Biochemist: The target is a bacterial RelE/ParE family toxin from a type II toxin-antitoxin system.

Target sequence: MPQIKIIFYQEQNGKVPLLEWLDRLPNKVQTKCFVKLERLSQLGHELRRPEADLLRDNIYELRIGFQVINYRILYFFYKNQAIIVSHGLTKEKRVPPLEIDKAITNKNKFEQNPELHTYYQELS

Starting nanobody sequence: QLQLVESGGGLVQAGGSMRLSCAASGSFDDYFVGWHRQAPGKQRELVAAILDDEPYYDDSVKGRFTISRDNTKNTVYLQMNSLKVEDTAVYYCARVEKYDFSNTYWGQGTQVTVSS

Structure prediction before any mutation:
Amino acid sequence: MPQIKIIFYQEQNGKVPLLEWLDRLPNKVQTKCFVKLERLSQLGHELRRPEADLLRDNIYELRIGFQVINYRILYFFYKNQAIIVSHGLTKEKRVPPLEIDKAITNKNKFEQNPELHTYYQELS
Amino acid sequence: QLQLVESGGGLVQAGGSMRLSCAASGSFDDYFVGWHRQAPGKQRELVAAILDDEPYYDDSVKGRFTISRDNTKNTVYLQMNSLKVEDTAVYYCARVEKYDFSNTYWGQGTQVTVSS
């Protein structure tokens, strides 16, 4: 099954919300997030409940549980070519509407200028 | 170019043990490295992974398989104990760039066959 490219959303100022969030997580959680992202790249649209779900306005949640803590990574699809990862959060009861609104804003910005909002790993 | 070579596969009786090796021509530092398997007619599935010395295991192998790495040899290992017939598959080593999932490198695979 072909892998679907995963792109991390980059703000115009160079900040990459997902990476900053991941850096604050315990190593075990960070590793599990990468496992789930790789699985998302393999399955794409076919990843569904209980591992992923549609939230609102074509924003999806990727679900990562660790012990009693529920983590979420919000993402959206772009032209059936790529999965754009907006940012991560810790969830208590539901994904707060404000976090979904943030992902929608990032989606709109990405669609208007994909190159500006694509994170490219720095070459050393 | 980066090359990954799996070795250590073969035939083993159920309950037995086997160790797979994935040798790389380059470093595994700052990479997500995983062992995947694919049984006939099944989708490829992640079995175990390691990132910055932190292992992950699929529930089907937890407690039986151990992933480790030796950075001085650029090699990642999968120790498989208490093998079951259901573990029969081609096992693939994969290296994924930590922040660029479009750049996954796969080995050629090694067959593991567990007989009853």

The structures, and whether binding rises or falls, are computed predictions that no measurement has confirmed.

Numbering each chain sequentially, what does F101M in the binder's CDR3 do?

Structural biologist: It is predicted to weaken binding. Methionine keeps the phenylalanine's contacts with target I6, F34, L37 and E38 and adds F8, but binder Y99 loses its packing against target F8 and F34. A flexible chain may support this largely hydrophobic part of the interface less well than a rigid ring.

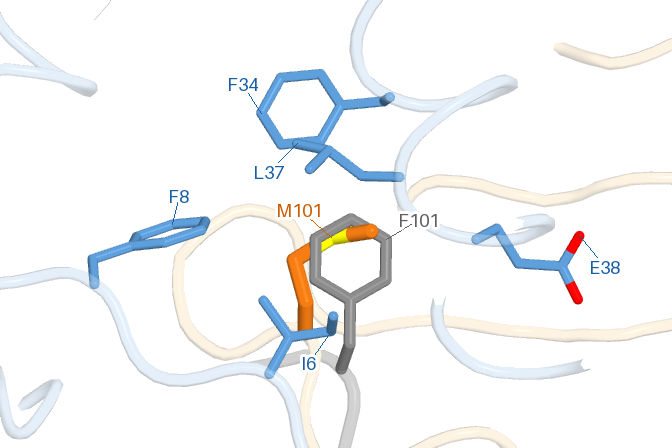
F101M near target I6, F8, F34, L37 and E38, with the old side chain gray, the new one orange and target residues blue. Each close-up shows one of several predicted models, with close polar atoms joined by dashes; a bond that most other predictions lack is treated as absent in the text.

Biochemist: What about E54K in CDR2?

Structural biologist: The modelled interaction gets much weaker. Binder E54 lies against target N27 and forms a salt bridge with K28, whereas the mutant cannot be placed reliably on the target. Repulsion between the two lysines is a plausible cause, so the glutamate stays.

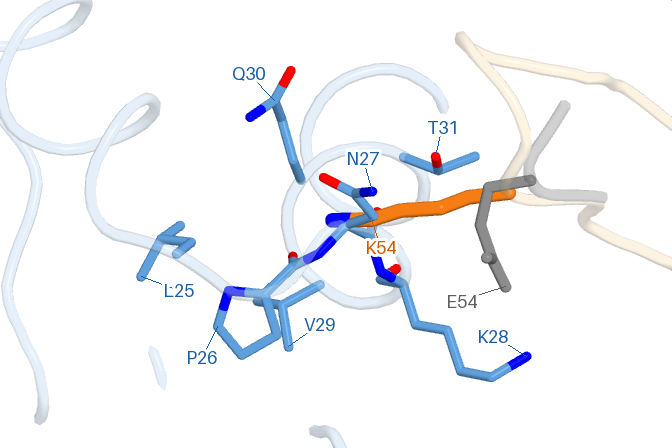
E54K laid onto the earlier design's pose, near target N27, K28 and T31.

Biochemist: How does D100L in CDR3 fare?

Structural biologist: Predicted binding is essentially unchanged. The aspartate only grazes target Q121, and the leucine only grazes target I6. Neither seems engaged enough to matter here, and the starting sequence remains the best design so far.

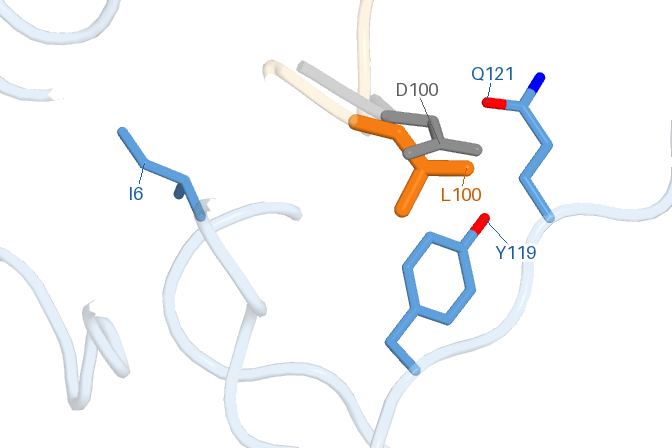
D100L with target I6, Y119 and Q121.

Biochemist: And F32L in CDR1?

Structural biologist: This mutation is predicted to strengthen binding greatly. Leucine keeps the packing against F34 and V35 on a target helix but gives up the ring's contact with E38. Binder T104 gains hydrogen bonds to target E38 and Q42, while binder S102 loses its packing against target K5. The smaller side chain may cover the hydrophobic pair while freeing E38 for a polar partner. This mutant becomes the best design so far.

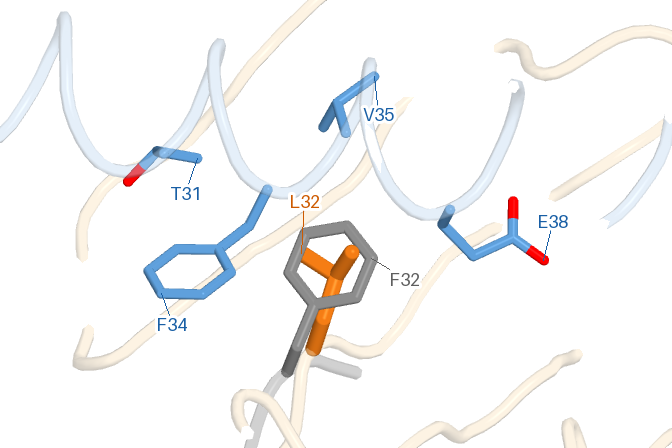
F32L beside target T31, F34, V35 and E38.

Biochemist: With L32 in place, what does F101W do?

Structural biologist: It makes the modelled interaction much weaker. Tryptophan still meets target I6, F34, L37 and E38 and also reaches F8, but the backbone hydrogen bond that F101 makes to target Q3 disappears. Target E38 also trades its hydrogen bond with binder T104 for one with binder H36. The larger ring may fit only by shifting the loop, so touching more residues need not help.

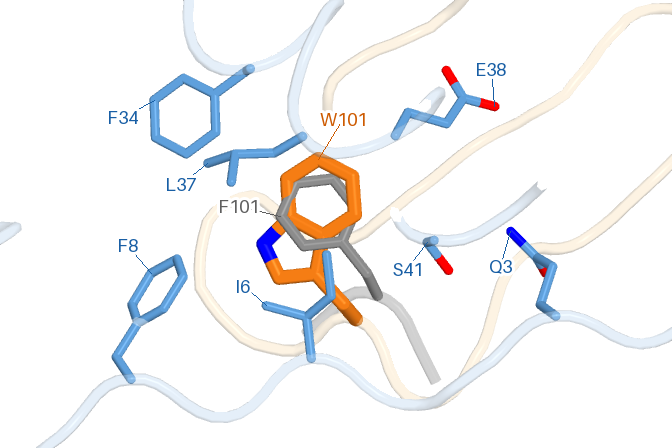
F101W among target Q3, I6, F8, F34, L37 and E38.

Biochemist: What happens with E54H?

Structural biologist: The modelled interaction holds about level. Histidine loses the salt bridge to target K28, but forms a hydrogen bond to N27 and, through its backbone, another to T31. These may compensate, suggesting that the site accepts a mostly neutral polar residue though it disfavors lysine. The mutation is not carried forward.

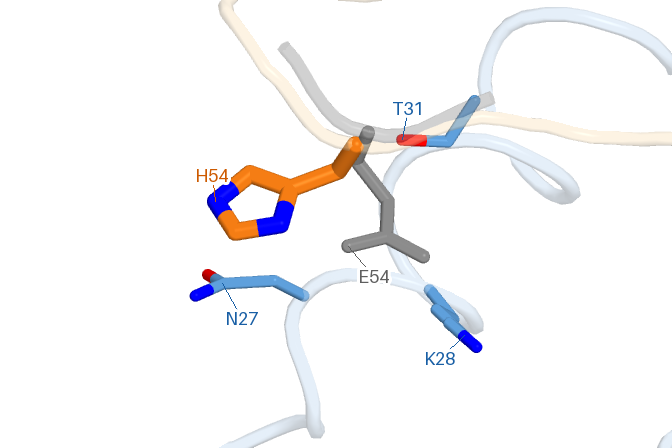
E54H beside target N27, K28 and T31.

Biochemist: How about T104S in CDR3?

Structural biologist: Weaker binding is predicted. Threonine makes hydrogen bonds to target Q3, E38 and Q42, plus a backbone bond to Q3, and serine keeps only the side-chain bond to Q3. Both carry a hydroxyl, so threonine's methyl group probably helps hold it facing those partners.

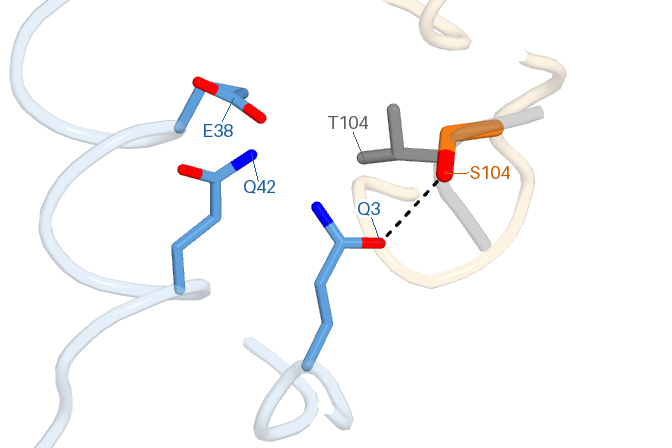
T104S with target Q3, E38 and Q42.

Biochemist: What does L32I do?

Structural biologist: The modelled interaction gets weaker. Isoleucine retains target F34 but loses V35, and binder T104 loses its hydrogen bond to target Q42. The two side chains are the same size, which points to shape: branching next to the backbone seems less suited to spanning F34 and V35.

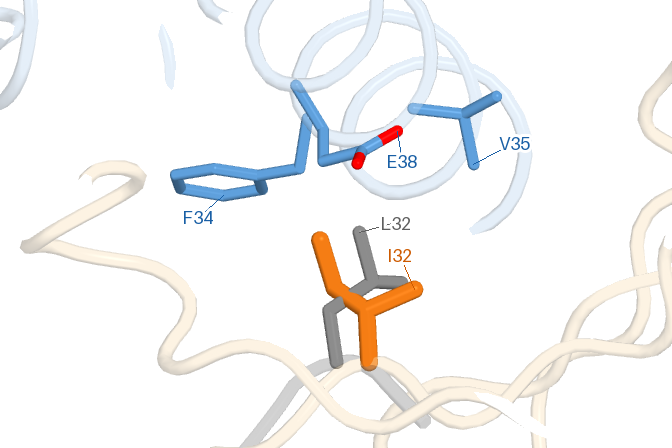
L32I beside target F34, V35 and E38.

Biochemist: And F101K?

Structural biologist: It is predicted to weaken binding sharply. Phenylalanine sits against target I6, F34, L37 and E38, but the mutant has no dependable docking arrangement from which to read contacts. Burying a charge among those hydrophobic residues probably costs more than pairing with E38 could repay.

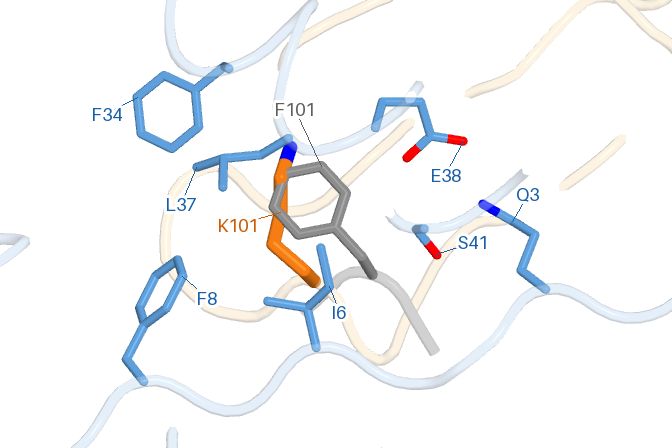
F101K with target I6, F34, L37 and E38.

Biochemist: What is the result of S102N in CDR3?

Structural biologist: Predicted binding weakens. Serine just brushes target Q3 and K5, while asparagine rests against K5 and forms a hydrogen bond to the backbone of I6. Those added contacts do not explain the decline. The best design so far still carries only F32L.

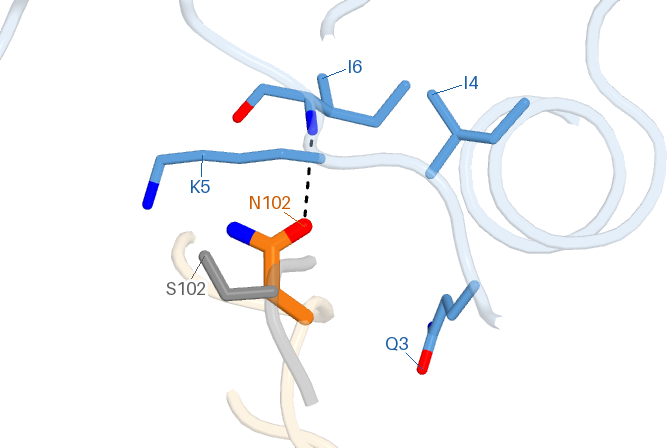
S102N alongside target Q3, I4, K5 and I6.

Biochemist: How does E97D in CDR3 fare?

Structural biologist: The modelled interaction gets stronger. Glutamate hardly meets target Q121, whereas the shorter aspartate forms a hydrogen bond with it. Binder Y99 gains packing against target Y119, and binder D100 forms a salt bridge with target K5. In exchange, binder Y99 and F101 lose target F34, and binder T104 loses its backbone bond to target Q3. With the charge unchanged, the shorter reach seems to reseat the loop. E97D joins F32L in the best design so far.

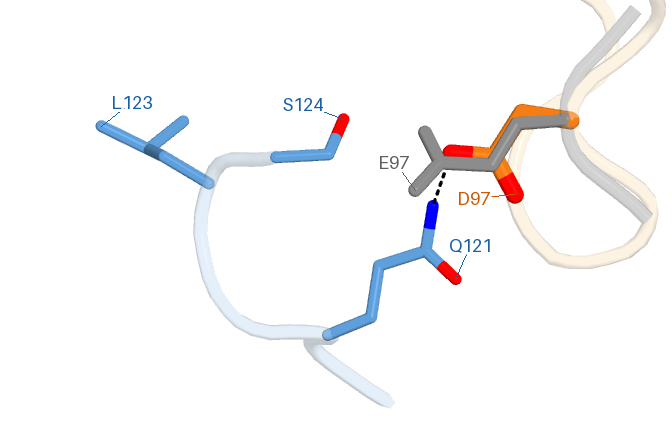
E97D near target Q121, L123 and S124.

Biochemist: On that background, what does Y99T in CDR3 do?

Structural biologist: It is predicted to weaken binding. Tyrosine lies against target L19, Y119 and Q121, while threonine keeps Y119 and picks up F8 but loses the other two. Binder E54 also stops packing against target K28. A small side chain probably cannot cover the surface that the ring does.

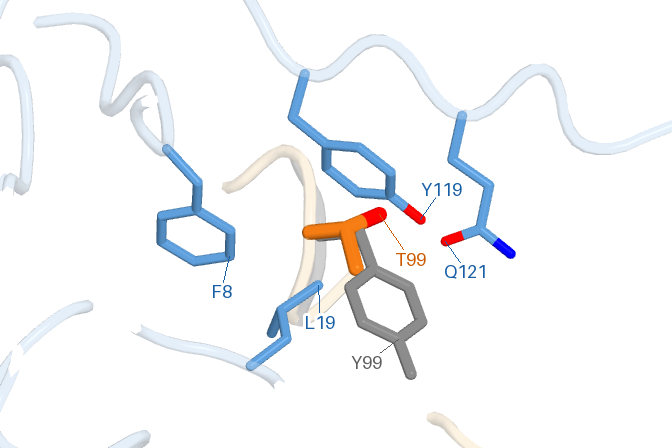
Y99T among target F8, L19, Y119 and Q121.

Biochemist: And Y99N?

Structural biologist: Here too the modelled interaction gets weaker. Asparagine keeps target Y119 and Q121 and adds a hydrogen bond to Q121, but it loses L19, and the salt bridge from binder D100 to target K5 breaks. Both replacements miss L19, suggesting that tyrosine's reach to this hydrophobic residue matters.

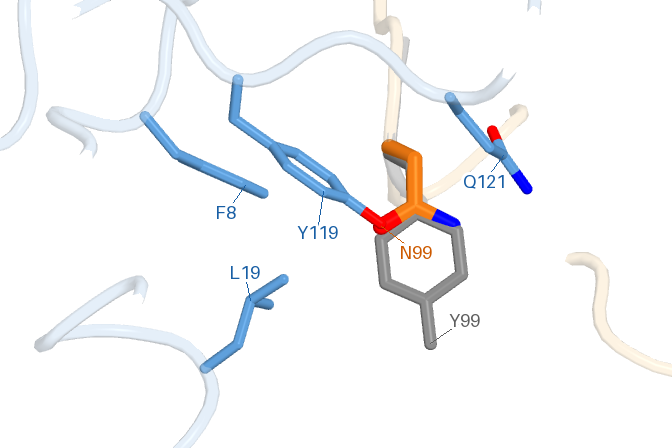
Y99N among target F8, L19, Y119 and Q121.

Biochemist: What about F101H?

Structural biologist: The prediction is weaker binding. Histidine preserves the packing against target I6, L37, E38 and S41 but lacks the backbone hydrogen bond to Q3. Binder Y99 gains target F8, while binder D100 loses its salt bridge to target K5. A smaller, more polar ring seems a poorer partner for I6 and L37.

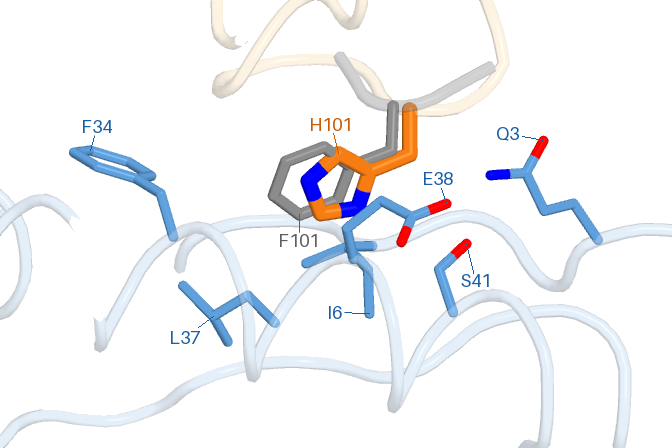
F101H with target Q3, I6, L37, E38 and S41.

Biochemist: What happens with S102T?

Structural biologist: Modelled binding stays about the same. Threonine turns serine's glancing contacts with target Q3 and K5 into closer packing. Binder Y99 gains target F8, but binder E54 loses its packing against target K28. These shifts may cancel out, and serine is kept.

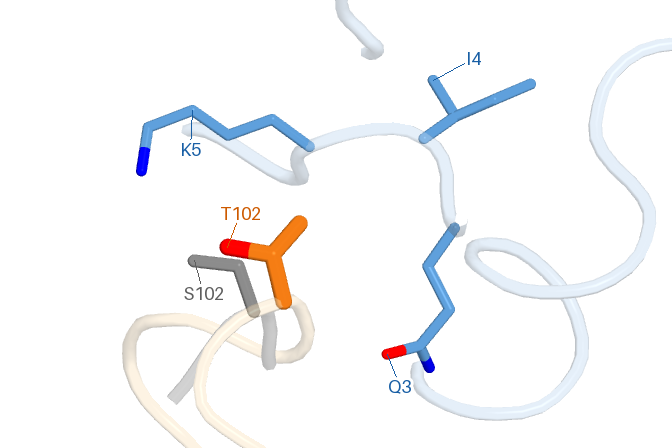
S102T alongside target Q3, I4 and K5.

Biochemist: What does L32F, which restores the starting residue, do?

Structural biologist: The modelled interaction gets much weaker. Phenylalanine contacts target V35 and E38, where leucine contacts F34 and V35. This agrees with the earlier comparison and suggests that the ring is too bulky here, with or without E97D.

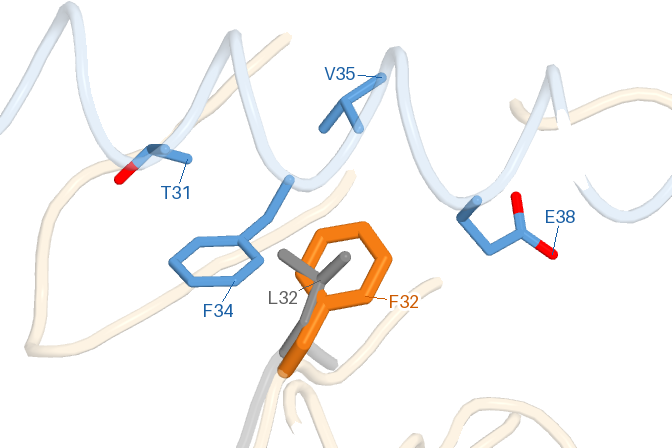
L32F beside target T31, F34, V35 and E38.

Biochemist: Which design comes out best overall?

Structural biologist: The one carrying F32L and E97D. It is predicted to bind much more strongly than the starting nanobody, and its interface is modelled with confidence.

Final sequence: QLQLVESGGGLVQAGGSMRLSCAASGSFDDYLVGWHRQAPGKQRELVAAILDDEPYYDDSVKGRFTISRDNTKNTVYLQMNSLKVEDTAVYYCARVDKYDFSNTYWGQGTQVTVSS

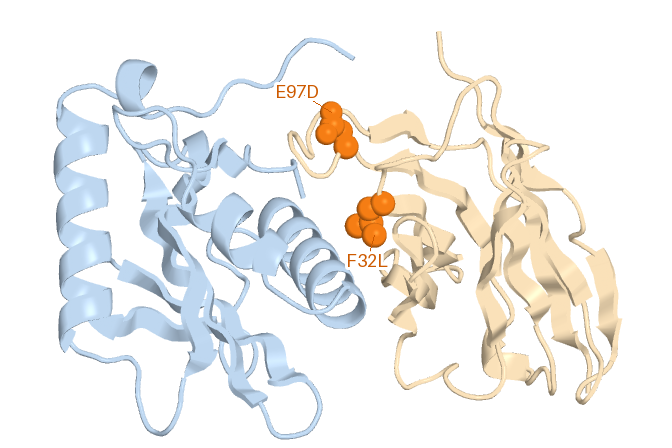
The whole final complex, with the target pale blue, the binder pale orange and the side chains changed by F32L and E97D as orange spheres.

Biochemist: So what does this target want from a binder?

Structural biologist: The predictions favor closely fitted hydrophobic side chains. Binder position 32 prefers leucine against target F34 and V35, position 101 prefers phenylalanine against target I6 and L37, and position 99 prefers tyrosine reaching target L19 and Y119. Binder L46, L51, Y56 and K98 also cover the helix around target F34 and V35, though no mutant tests them.

Among polar contacts, they favor aspartate at binder position 97 for target Q121, accompanied by the salt bridge from binder D100 to target K5. Position 54 accepts glutamate or histidine, and position 102 serine or threonine. Threonine is preferred to serine at 104, although that comparison precedes E97D and T104 is not among the final design's main contacts.

The predictions argue most strongly against lysine at binder position 54 or 101, tryptophan at 101 and phenylalanine at 32. They also disfavor isoleucine at 32, small polar residues at 99, methionine or histidine at 101, and asparagine at 102. Matching shape and charge appears to count for more than simply adding contacts.